# Fitting a helical minibinder to a pectinesterase inhibitor domain

How do you grip a surface that is both greasy and charged? This site, on a pectinesterase inhibitor domain-containing protein from Prunus, is made mostly of helices whose hydrophobic side chains and glycines lie among acidic residues. A binder has to cover the nonpolar parts while leaving each charge with either water or a partner.

Target sequence: MEMKLLRWATIVLALLIFDQSFTSVGADLIEDTCNKTSNFKFCVSFLRSKPGSATADVQGLAQIVADQIQINLKDTFSEASKLYKEATERVIKECFQICSEMYGVAIDYMNGVLINLKSKNYSNTRDGLSVVYGDADTCEESFHEEPVRPSPLTKNNDDVKNLALIGSEIVLILG

Starting binder, 67 residues: VIDEAWKLWSEVLREKRKELKEYLEEASKTGNAKAALAAAKEFRSDFRSDLRSFRSFERSVERAEEQ

Every structure and binding effect here is computed rather than measured. Each step mutates the template, meaning the best design so far.

## Around the target's Arg90

Step 1 is E58H, in the binder's second helix. Glu58 forms a salt bridge with the target's Arg90 but also sits near its like-charged Glu94. The E58H form is predicted to perform worse than the template. No reliable pose emerges for His58, though the result suggests that the salt bridge is worth more than relief from the repulsion.

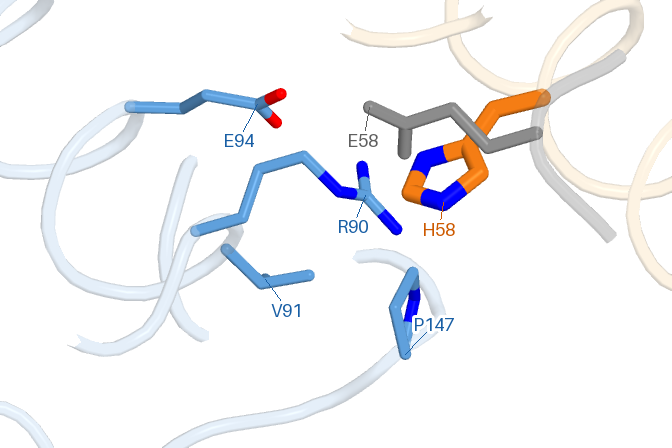
E58H near target Arg90, Val91, Glu94 and Pro147, with the old side chain gray, the new one orange and target residues blue. Here and below, any dashes link polar atoms that lie close in one sampled model; the text goes by what most predictions agree on, which may be fewer bonds.

Step 2, I2L, changes a first-helix residue that rests against the target's Arg90. Predicted binding is about unchanged, so the template stays. Leucine makes the same contact, as one might expect from an isomer of isoleucine.

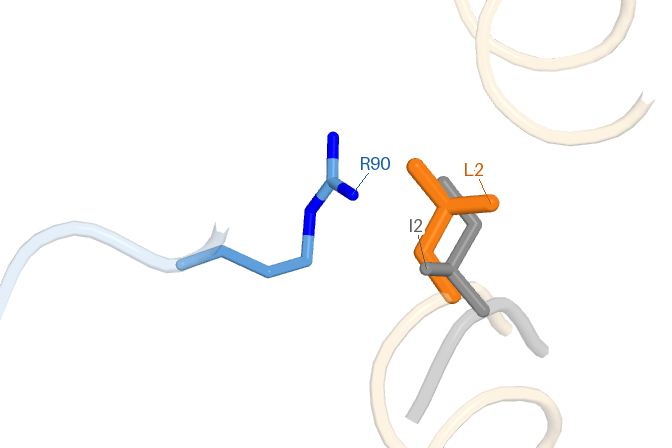
I2L beside the target's Arg90.

## The start of the second helix

Step 3 is A33W, at an alanine that only grazes the target's Asn124. As a result, computed affinity increases sharply, and this design becomes the template. Trp33 lies against the target's Gly112, Ile115, Asn116 and Asn124, while the backbone of binder Ala36 gains a hydrogen bond to target Tyr109. A glycine leaves a shallow hollow on a helix, which the broad indole ring probably covers far better than a methyl group can.

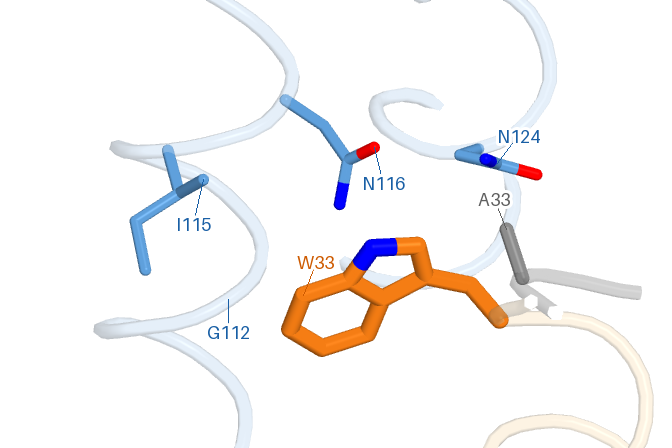
A33W among target Gly112, Ile115, Asn116 and Asn124, with the old binder overlaid on the new pose.

Step 4, K41L, replaces a second-helix lysine that has no lasting contact with the target. The prediction marks it as affinity-neutral, and it is not kept. Leucine finds no steady partner either, and shifts elsewhere, including a salt bridge from binder Lys34 to target Asp127, bring no net benefit.

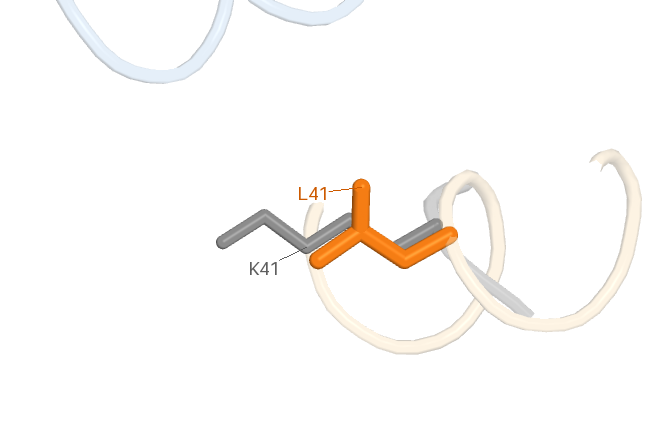
K41L, with no target residue near enough to draw.

## The two ends of the interface

Step 5 is W6F, in the first helix. Trp6 nestles against the target's Glu94, Gln97 and Ile98 and hydrogen-bonds to that glutamine. In the model, the mutation seems to hurt binding. Phe6 touches the target's Tyr84 and Glu94, and binder Ser10 also loses its hydrogen bond to target Gln97. The smaller ring, lacking the indole NH, probably cannot both pack and bond here.

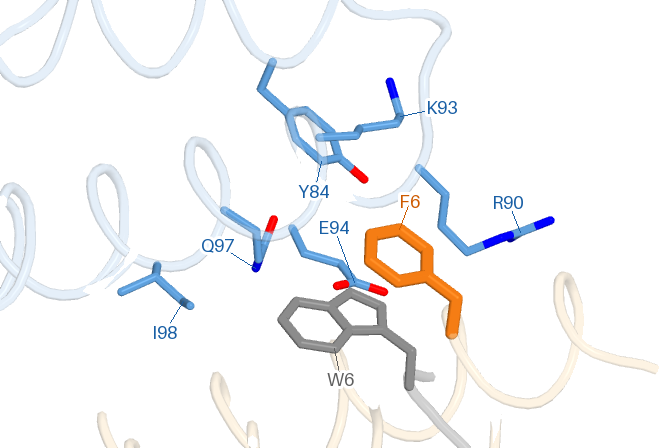
W6F near target Tyr84, Glu94, Gln97 and Ile98.

Step 6, S28M, alters a serine late in the first helix with no stable target contact. This form is predicted to bind less well than the template. Met28 reaches the target's Gly112 and Ile115, but binder Leu20, Leu37 and Phe43 lose packing. Methionine may be crowding a patch that binder Trp33 already occupies.

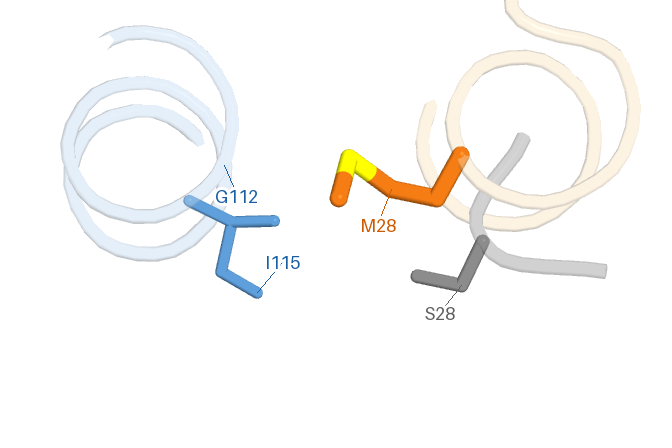
S28M beside target Gly112 and Ile115.

Step 7 combines W6F and W33E, replacing the tryptophans that cover the target's Gln97 and Gly112 patches. Modelled binding is weakened relative to the template. Phe6 now meets the target's Tyr84, Arg90, Lys93 and Glu94, while Glu33 touches only its Asn124. Since W6F is unfavorable alone, the share due to W33E is unclear.

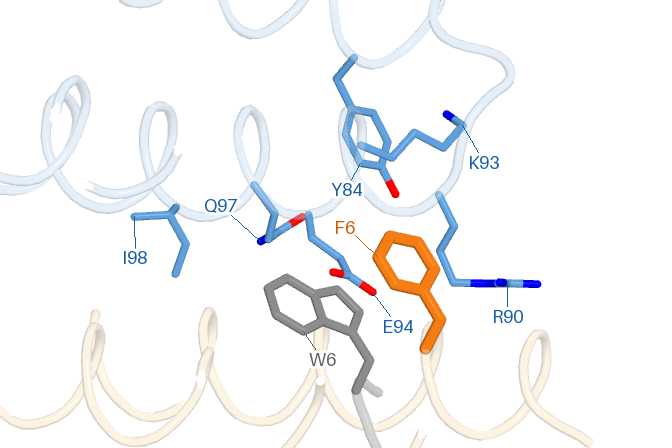
W6F with target Tyr84, Arg90, Lys93, Glu94, Gln97 and Ile98.

Step 8 tries I2L on the template carrying Trp33, where Ile2 still leans on the target's Arg90. Predicted affinity holds, and the template is unchanged. Leu2 keeps the contact, and the loss of hydrogen bonds from binder Ser10 and Arg48 has no evident net cost.

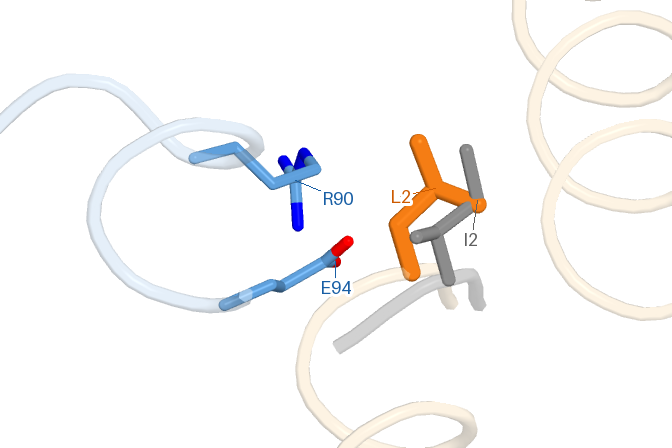
I2L near target Arg90 and Glu94.

Step 9 is S56A, at a second-helix serine that makes no consistent contact with the target. It is computed to be affinity-neutral and is left behind. Alanine stays clear of the target too, which probably explains the indifference.

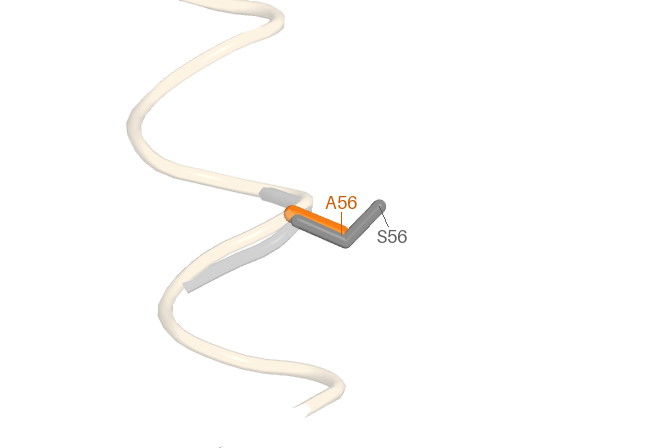
S56A, with no target residue within drawing range.

## The arginines along the acidic face

Step 10 pairs R14V with R48Y. In the first helix, Arg14 forms a salt bridge with target Glu101; in the second, Arg48 forms one with target Asp137 and hydrogen-bonds to the adjacent Thr138. The pair seems to hurt predicted binding badly. Val14 hardly reaches target Glu101, while Tyr48 contacts target Thr138 and Glu145, hydrogen-bonding to the latter. Losing positive charge opposite an acidic surface is a plausible cause, but neither mutation can be blamed individually.

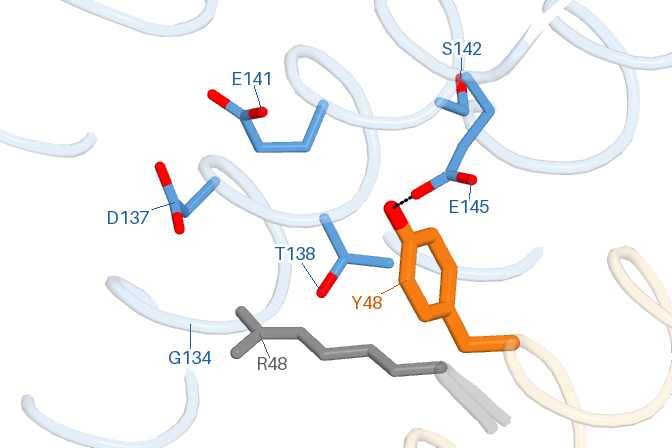
R48Y near target Asp137, Thr138, Glu141 and Glu145.

Step 11 pairs I2L with R44Q. Ile2 touches the target's Arg90, and Arg44, in the second helix, lies over its Gly134. This form is predicted to outperform the template and replaces it, carrying both mutations forward. Leu2 and Gln44 retain those contacts, and Gln44 adds hydrogen bonds to the target's Asp135 and Val131 backbone. Because I2L alone is neutral, R44Q probably supplies the gain, its shorter amide side chain fitting close against the target helix.

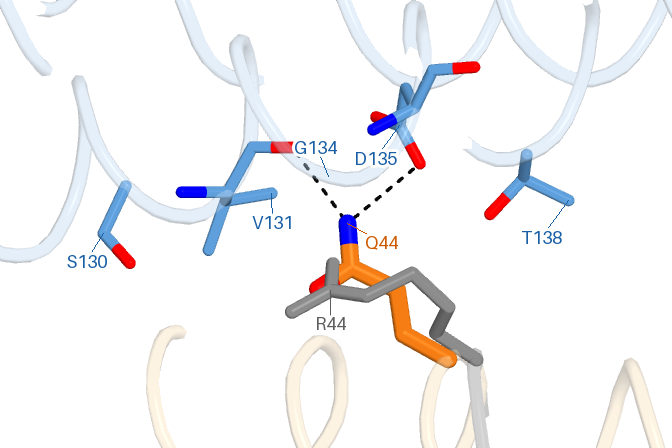
R44Q beside target Val131, Gly134 and Asp135.

Step 12 makes R14K and R48K. In the new template, Arg14 rests on target Glu101, and Arg48 forms salt bridges with target Glu141 and Glu145. Computed binding is essentially unchanged, and neither lysine is kept. Lys14 preserves its contact, whereas Lys48 has no steady partner. Retaining positive charge may matter more here than any particular salt bridge.

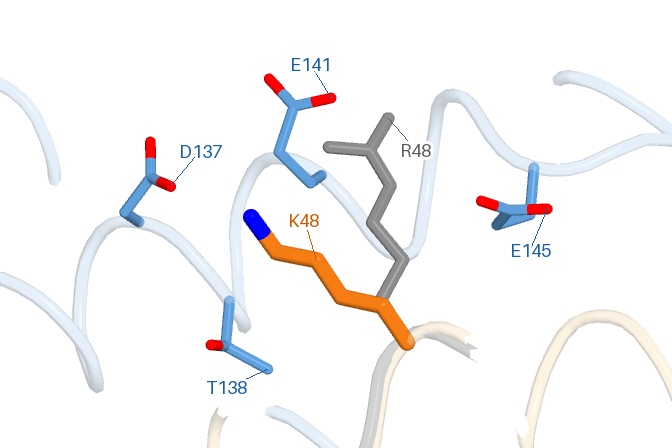
R48K near target Asp137, Thr138, Glu141 and Glu145.

## From the target's Glu101 to Tyr109

Step 13 is L20V, at a first-helix leucine wedged against the target's Val105 and Tyr109. As a result, predicted affinity falls steeply. Val20 keeps only the tyrosine contact. Farther off, binder Trp6 loses its hydrogen bond to target Gln97 and its packing on Ile98, and binder Trp33 leaves target Ile115. Valine is shorter and less suited to helices, so it may unsettle how the whole binder sits.

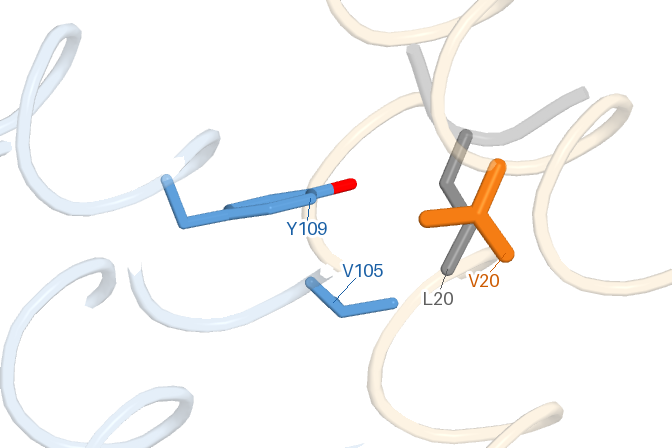
L20V beside target Val105 and Tyr109.

Step 14 combines L13H in the first helix with R52W in the second. Leu13 lies against target Glu101, and Arg52 forms a salt bridge with target Glu145. The prediction marks the pair as strongly affinity-reducing. Both new side chains merely brush those partners. Poorer packing and lost charge could each contribute, and this step cannot separate them.

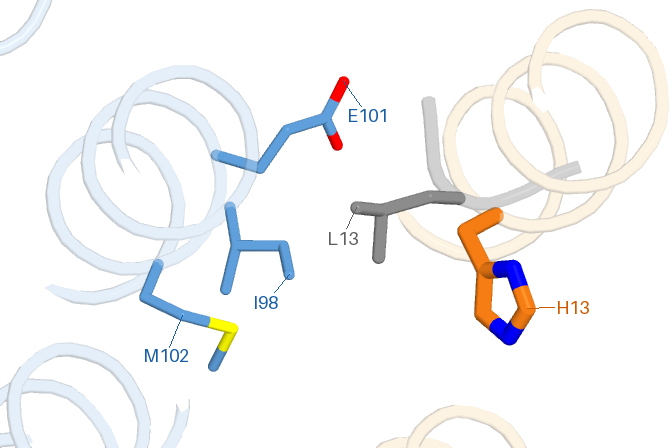
L13H near target Ile98, Glu101 and Met102.

Step 15, A40H, changes a second-helix alanine that touches the target's Tyr109 and Val131. It seems binding-neutral in the model, so alanine stays. His40 meets the same residues, while gains and losses nearby, including some at binder Trp33, may cancel out.

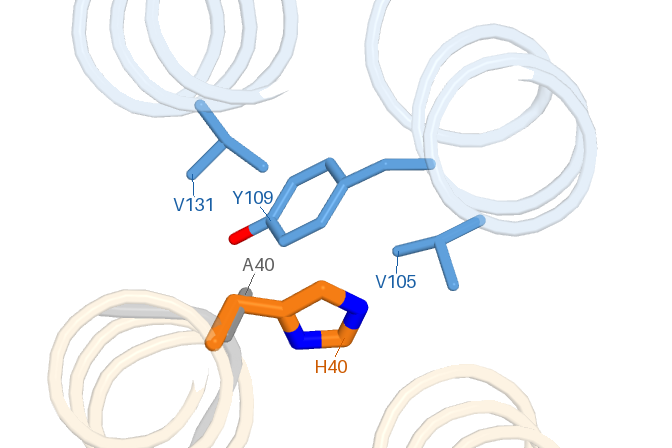
A40H near target Val105, Tyr109 and Val131.

Step 16 is R14K alone, at the arginine resting on the target's Glu101. This form is predicted to perform on a par with the template and is not adopted. Lysine keeps the contact, probably because it too is long and positively charged.

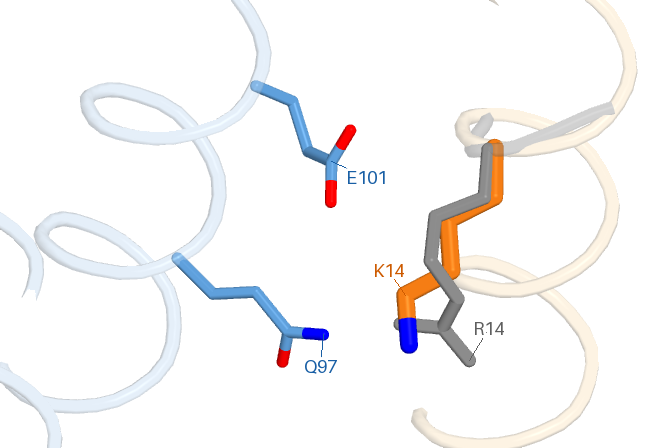
R14K beside target Gln97 and Glu101.

## The whole interface

The best design comes from step 11 and carries I2L, A33W and R44Q. Its interface is modelled with confidence, and it is predicted to bind far better than the starting binder.

Final sequence: VLDEAWKLWSEVLREKRKELKEYLEEASKTGNWKAALAAAKEFQSDFRSDLRSFRSFERSVERAEEQ

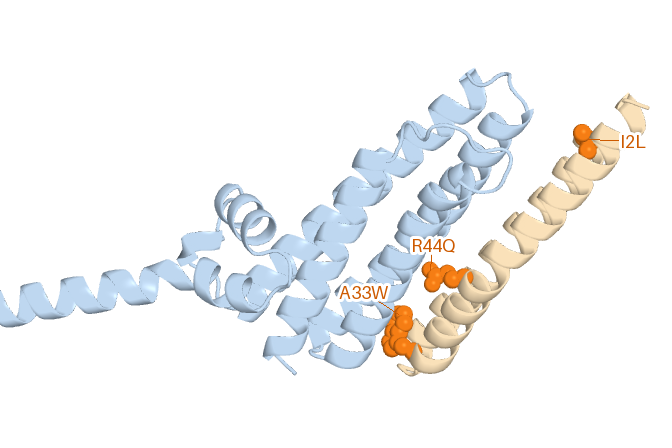
The final complex, with the target pale blue, the binder pale orange and the side chains changed by I2L, A33W and R44Q as orange spheres.

The predictions favor a binder with a large aromatic toward each end: Trp33 over the target's Gly112 and Ile115, and Trp6 at its Gln97 and Ile98. Between them, binder position 20 appears to need leucine's reach to target Val105 and Tyr109, and position 44 suits an amide that bonds to target Val131 and Asp135. Binder Phe47 and Leu51 also cover target Ile98, though neither is tested.

Around that core, the predictions favor complementary charge: positive side chains at binder positions 14, 48 and 52, on evidence largely from paired mutations, and glutamate at 58 facing target Arg90. Binder positions 2, 40, 41 and 56 tolerate the replacements tried. The changes to avoid are shrinking the binder's Trp6 or Leu20, placing methionine at 28 near Trp33, and stripping away the charges that match the target's own.